# Editing a minibinder against inosine-5'-monophosphate dehydrogenase

The target is inosine-5'-monophosphate dehydrogenase, an enzyme of guanine nucleotide synthesis, represented here by what may be a single domain. The binding site is mostly helical and mixes hydrophobic side chains with charged and polar ones.

Target sequence: MKSVAQLLKLKARQNQQVHTIGPEQMVLEALKVMAEKNVGALPVIENGQVVGVISERDYARKIVLQGRSSVGTPVRAIMSAPVVTVDSSQSIEQCMGVMTDSHLRHLPVVDNGQLLGLLSIGDLVKEAIVEQADLIRQFEQYIRGDWTDLSIEQHSRDTRA

Starting minibinder, 63 residues: SDRADARELLRKLAQRDPSLRDVDPAAIDEMSEDEFDRLLRRLLRSYMRYRREALAFFGPGFQ

Predicted complex (target, then binder):
Amino acid sequence: MKSVAQLLKLKARQNQQVHTIGPEQMVLEALKVMAEKNVGALPVIENGQVVGVISERDYARKIVLQGRSSVGTPVRAIMSAPVVTVDSSQSIEQCMGVMTDSHLRHLPVVDNGQLLGLLSIGDLVKEAIVEQADLIRQFEQYIRGDWTDLSIEQHSRDTRA
Amino acid sequence: SDRADARELLRKLAQRDPSLRDVDPAAIDEMSEDEFDRLLRRLLRSYMRYRREALAFFGPGFQ
């Protein structure tokens, strides 16, 4: 299973520099950055610290449905806060648990107070697909291997397509 | 797309999780954003449960 650090390196190879917004900037500016950089959310940075996350979902629910103006509403007014973060040493499975248990769609990655990137639930689903195929294959092979009276070594190594 | 990825994950997990067999993969494209968000969380919970079972059965060397 990939670590958060490994997933961030993969995303960085795709020219996905992390982009941010300030809490006193207007929601319209955040939307423009999201559109220009082709991302669905931005970490909100104040004084070098992650203080929240703003997403297209926040815009839809807290601006459009409530009849607010994206020009006149600051990011702080609709961002998700307080923020839940993870560090780069954590596993993708730990991040899945945090997202599902806390009903989060995005997780800023912070090491030693420094923002390294932003993970989405979609990133985690893609990683689950890759590992799920491998886990199912290995588990089915092991179960069938046990019925053939094979050695313990077969537990870790047999794979069938 | 996120919906295509979810469809693929659903098909894999439904082979082992009966609670997911009532979900029509073709209907994923027509789900509202809220329905789709709920589906993604169901899929990840099912995946984490399956992973936990596999690790418990095989021990630390399974990874």

All structures and binding outcomes here are predictions, with no laboratory measurements behind them. Each step edits the binder and compares the result with the template, the best design so far.

## Step 1: Y47G, F58L, F62L

Three aromatic residues change together. In the binder's third helix, Y47 lies against target M1, M96, A128, E131 and Q132 and hydrogen-bonds to E131, while F58 touches target F139. In the tail loop, F62 meets target L135 and Q138.

The modelled interface deteriorates sharply, and the template stays. The variant cannot be placed reliably on the target. Lost aromatic surface is a plausible cause, but no single edit can be blamed.

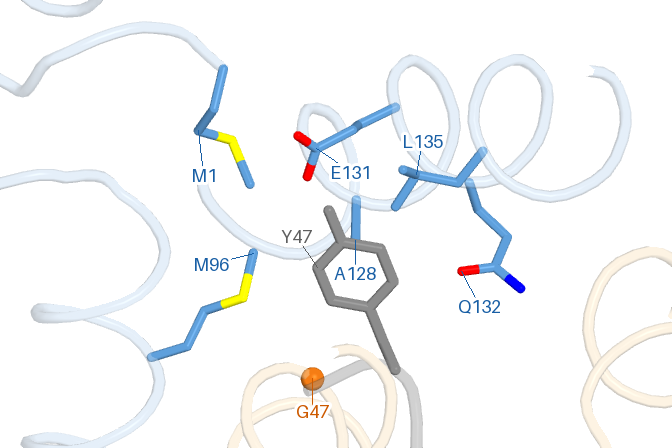
Y47G with the variant laid onto the earlier pose, showing the old side chain in gray, the new residue in orange and target M1, M96, A128, E131, Q132 and L135 in blue. In every panel, a dashed line is a polar contact in that particular model; only those that persist from model to model count as bonds in the text.

## Step 2: Y50Q

Glutamine replaces Y50, a third-helix residue resting on target Q132, L135 and F139.

The variant is a far poorer predicted binder and is set aside. No dependable bound arrangement emerges, which suggests that this template relies on the ring's packing.

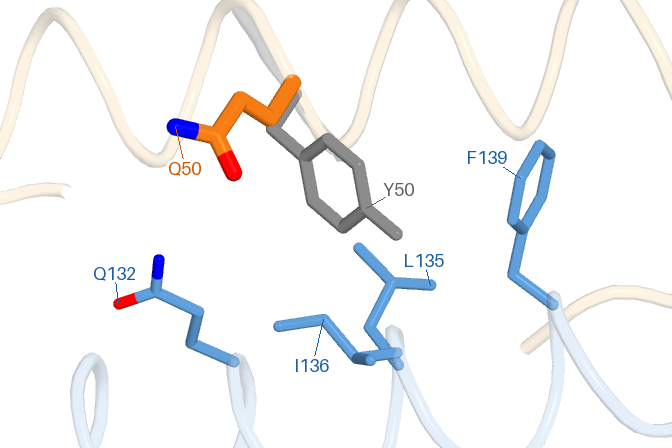
Y50Q beside target Q132, L135, I136 and F139.

## Step 3: K12L

In the binder's first helix, K12 touches only target Q132. The edit turns it into leucine.

This is predicted to stabilize the complex greatly, and K12L enters the template. L12 keeps the contact with Q132 and adds target I129 and I136. These isoleucines lie on the same face of a target helix, so a nonpolar side chain probably suits the space between them better than a charged, flexible lysine.

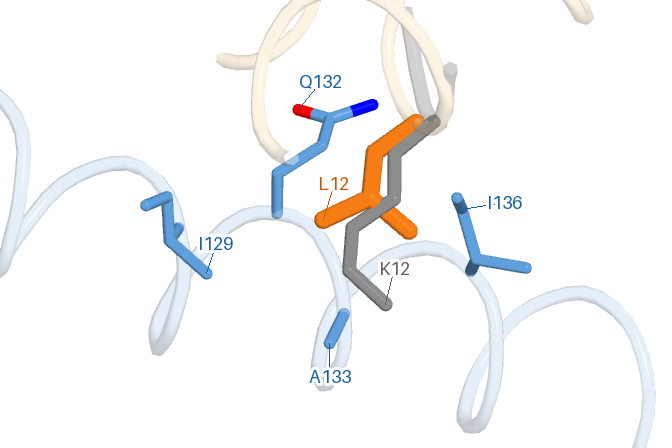
K12L among target I129, Q132, A133 and I136.

## Step 4: D34W, Y47K, M48F

All three edits fall in the third helix. D34 forms salt bridges with target R57 and R61, Y47 covers the patch around target M96 and A128, and M48 sits on target E93, M96 and G97.

Predicted binding is much poorer, so none is kept. There is no trustworthy model of the complex to inspect. Lost charge pairing, a lysine in nonpolar surroundings and a rigid ring at position 48 could each contribute.

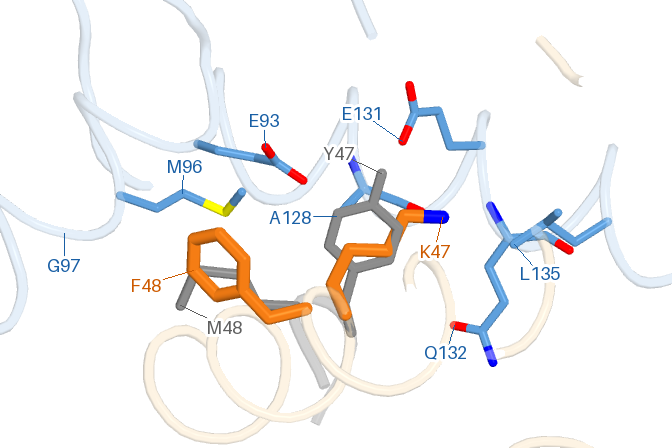
Y47K and M48F with target E93, M96, G97, A128, E131, Q132 and L135.

## Step 5: Y50Q

This edit is now made on the template carrying L12, where Y50 touches target Q132 and L135.

The modelled interface holds about level, and the template is unchanged. Q50 hydrogen-bonds to target Q132, while binder L9 gains target V125 and binder A54 settles on target L135. Only K12L distinguishes this from step 2, so its extra packing probably makes the ring dispensable. An edit's effect depends on the sequence around it.

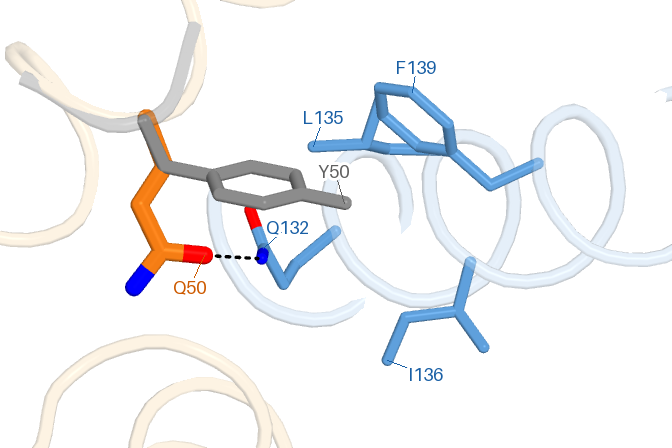
Y50Q near target Q132, L135, I136 and F139.

## Step 6: A54R

A54, in the third helix, only grazes target L135. Arginine puts a long, charged side chain there.

The result is a poorer predicted binder, and alanine stays. R54 reaches target F139, but binder F57 loses its contact with F139 and binder F62 loses target L135. The larger residue seems to displace its neighbours from a hydrophobic patch.

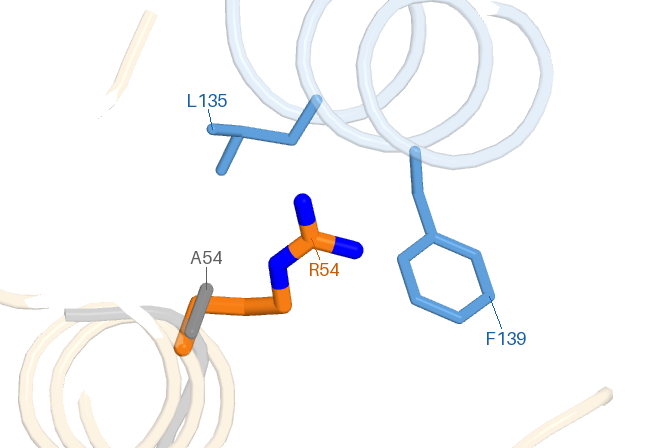
A54R with target L135 and F139.

## Step 7: L12I

Binder L12, which spans target I129, Q132 and I136, becomes its isomer isoleucine.

The swap is predicted to destabilize the complex severely, so leucine remains. I12 retains only Q132, as the original lysine did. Hydrophobicity alone appears insufficient: isoleucine branches closer to the backbone, and that shape probably cannot reach the flanking target isoleucines.

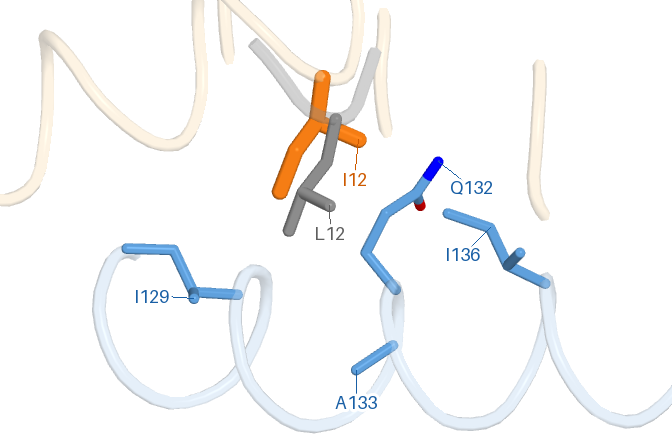
L12I among target I129, Q132, A133 and I136.

## Step 8: D2L, E33L, F62R

D2 in the first helix and E33 in the third make only glancing contact, with target G122 and R57 respectively. F62 in the tail leans on target L135.

Predicted binding is essentially unchanged, and the edits are not carried forward. L2 meets target V125, L33 stays marginal, and R62 lies against target Q138 and hydrogen-bonds to it. Binder Y50 and A54 gain packing around target F139, while binder R41 loses its hydrogen bonds to the backbone of target M99 and L104 but escapes the like charge of target R105. Gains and losses may cancel.

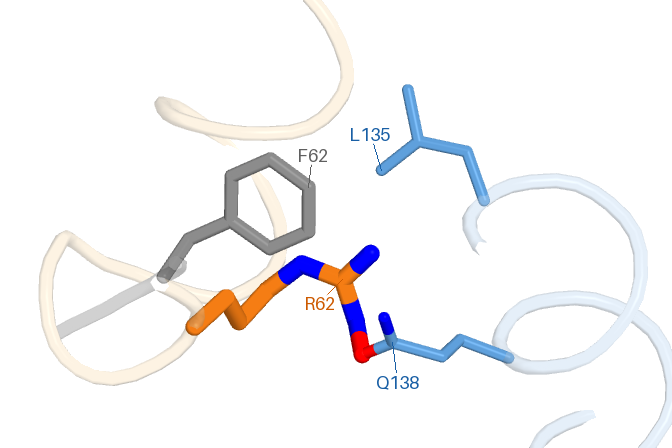
F62R beside target L135 and Q138.

## Step 9: E8V, D34Y, F58W

First-helix E8 touches target I129, D34 pairs with target R57 and R61, and F58 rests on target F139 and Y142.

With these edits the modelled interface deteriorates greatly, and the template stands. V8 still touches I129, and W58 keeps its partners and adds target W147, but Y34 makes no lasting contact. The lost salt bridges are the likeliest cause, although that edit is not tested alone.

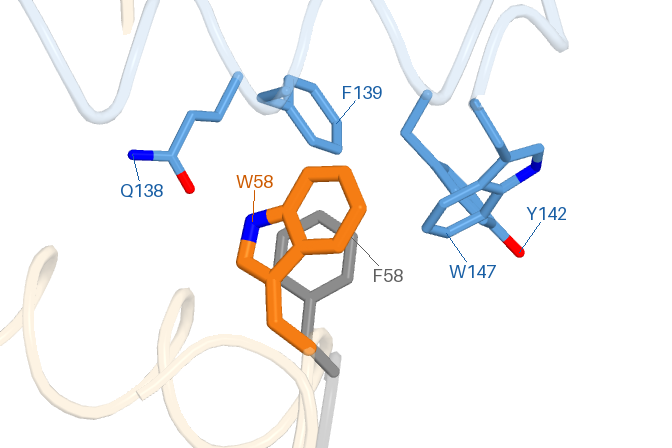
F58W with target Q138, F139, Y142 and W147.

## Step 10: Y50F

This edit removes only the hydroxyl from binder Y50, which lies on target Q132 and L135.

The variant is neither a better nor a poorer predicted binder, so tyrosine stays. F50 keeps those contacts, and both it and binder A54 pick up target F139. The hydroxyl appears unimportant, and added contacts do not necessarily bring a gain.

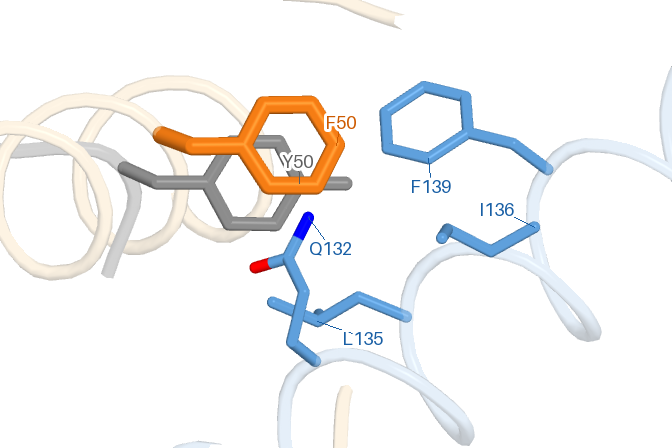
Y50F beside target Q132, L135, I136 and F139.

## Step 11: A54G

Binder A54, which brushes target L135, loses its methyl group.

A large destabilization of the complex is predicted, and the edit is dropped. G54 has no stable partner, and binder Y50, one turn away, loses target Q132 and L135. Glycine probably loosens the helix. Together with step 6, this suggests that the position needs a small residue that favors helix formation.

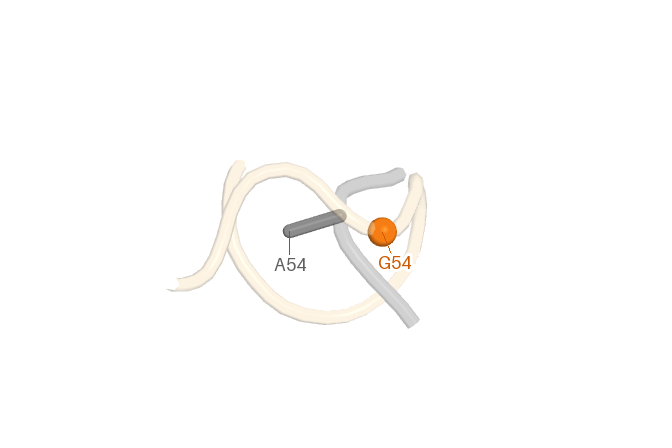
A54G with the old binder laid onto the new pose, and no target residue near enough to draw.

## Step 12: R52H

Histidine replaces third-helix R52, which is only just in contact with target E93.

The predicted stability of the complex hardly moves, and the template is retained. H52 does not engage the target, and binder Y47 loses target M1. Both lost contacts seem peripheral.

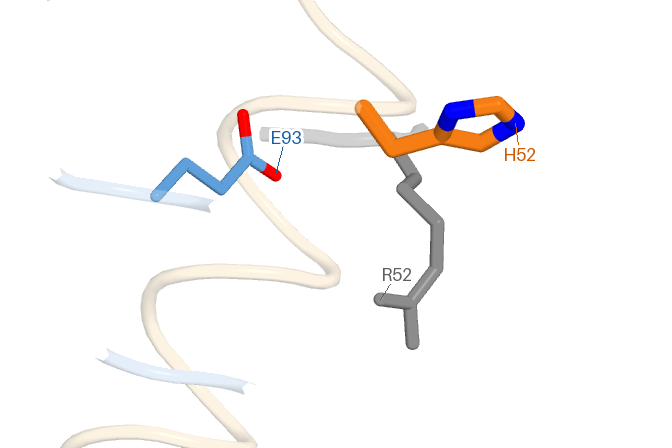
R52H near target E93.

## Step 13: E8D, F57Y, Q63N

Each edit is chemically conservative. Binder E8 lies on target I129, third-helix F57 sits against target F139 and Y142, and the terminal Q63 skims target M1.

The combination is a much poorer predicted binder and is discarded. The shorter D8 scarcely reaches I129, while Y57 and N63 keep their predecessors' contacts. This does little to explain so large a drop. Aspartate's low helix propensity or an awkwardly placed hydroxyl on Y57 might contribute.

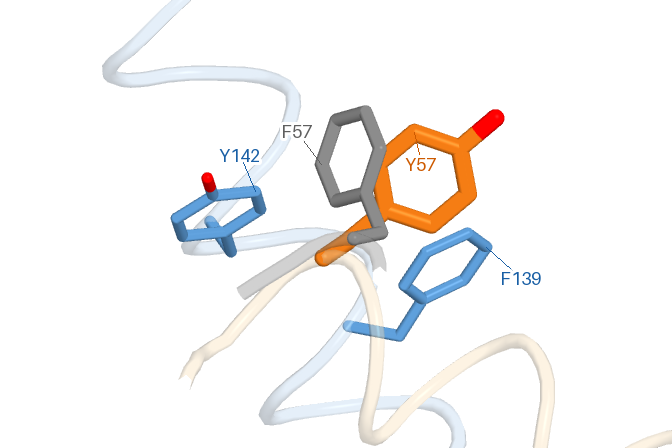
F57Y against target F139 and Y142.

## Step 14: L9Y

L9, in the first helix, nestles against target A128 and I129. Tyrosine takes its place.

The modelled interface deteriorates drastically, so leucine is kept. No convincing bound position is found, probably because the space beside the target helix is too tight for a long ring with a polar tip.

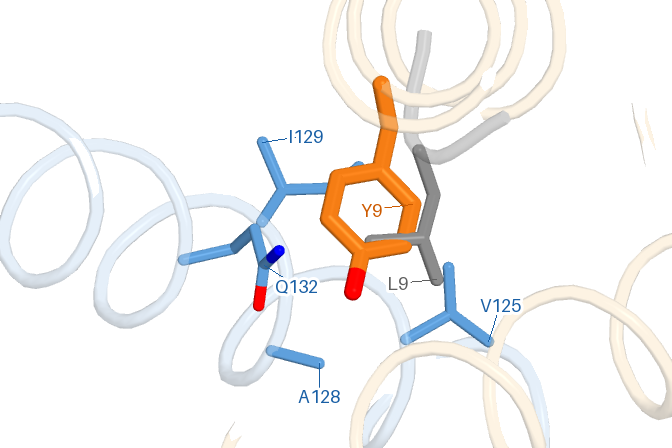
L9Y with target V125, A128, I129 and Q132.

## Step 15: L10H, Y47G, Y50Q

First-helix L10 has no consistent contact with the target. Binder Y47 touches target M1, M96, A128, E131 and Q132, and Y50 touches target Q132 and L135.

The modelled interface improves, and all three edits join K12L in the template. H10 stays out of the interface, G47 only grazes target Q132, and Q50 hydrogen-bonds to Q132. Binder A54 now presses on target L135 and F139.

Removing bulky rings may let the helix settle differently, but the contacts do not fully explain the gain. Y50Q alone is neutral in step 5, and neither other edit is isolated. Y47G also appears in step 1, where L12 is absent and F58 and F62 are replaced, so its effect may depend on those supports.

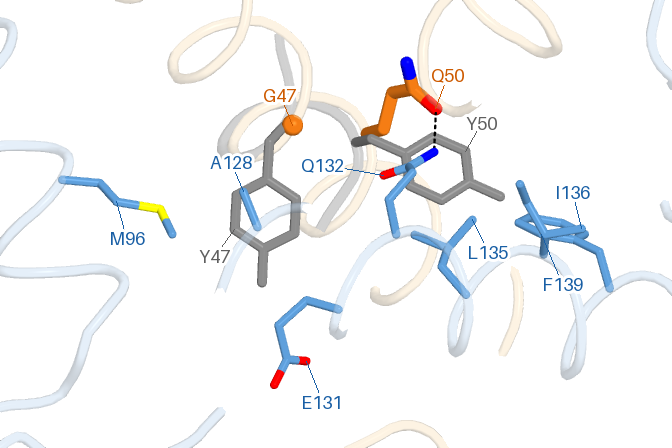
Y47G and Y50Q with target M96, A128, E131, Q132, L135, I136 and F139.

## Step 16: E8L, F58T, F62H

In the new template, binder E8 touches target I129, F58 lies against target Q138, F139 and Y142, and F62 meets target Q138.

These edits are predicted to destabilize the complex and are not kept. L8 still touches I129, but T58 loses hold of the target and H62 only brushes target Y142. A new salt bridge between binder E33 and target R57 does not compensate. Lost aromatic packing is the likely reason, though each edit's share is unknown.

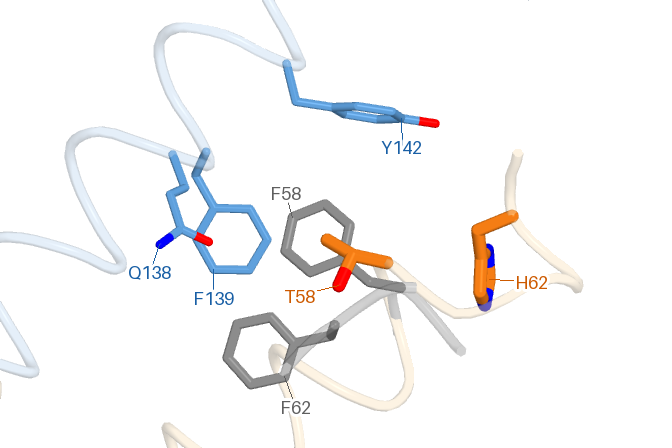
F58T and F62H near target Q138, F139 and Y142.

## The resulting design

The best design comes from step 15. It carries L10H, K12L, Y47G and Y50Q, and is a far better predicted binder than the start, with a confidently modelled interface.

Final sequence: SDRADARELHRLLAQRDPSLRDVDPAAIDEMSEDEFDRLLRRLLRSGMRQRREALAFFGPGFQ

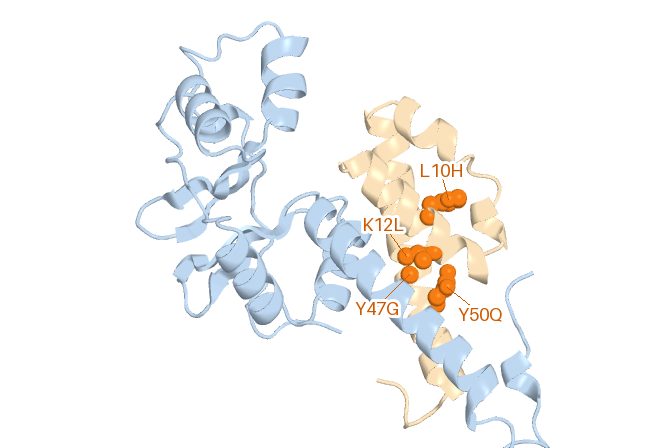
The whole final complex, with the target pale blue, the binder pale orange and the side chains that differ from the start as orange spheres.

## What this target wants from a binder

In the binder's first helix, the predictions favor leucine at positions 9 and 12, facing the target's hydrophobic stripe of V125, A128, I129 and I136. Single edits give clear evidence here, arguing against tyrosine at 9 and lysine or isoleucine at 12.

At the start of the third helix, the favored designs keep an acidic D34 opposite target R57 and R61, although its aromatic replacements are tested only alongside other edits. Binder D37 pairs with target R105, and binder R51 with target E131. Binder R41 and R45 hydrogen-bond to the target backbone, while L40, L44 and M48 cover the surface around target M96 and I121. These roles rest on modelled contacts rather than isolated edits.

Farther along, the predictions favor alanine at 54 over glycine or arginine and, on evidence from combined edits, phenylalanines at 57 and 58 against target F139 and Y142. With L12 present, position 50 accepts tyrosine, phenylalanine or glutamine, 52 accepts histidine, and the rings at 47 and 62 can go in some combinations. Overall, the predictions argue against crowding snug positions, removing the acid at 34 or giving up the aromatic packing near the binder's end.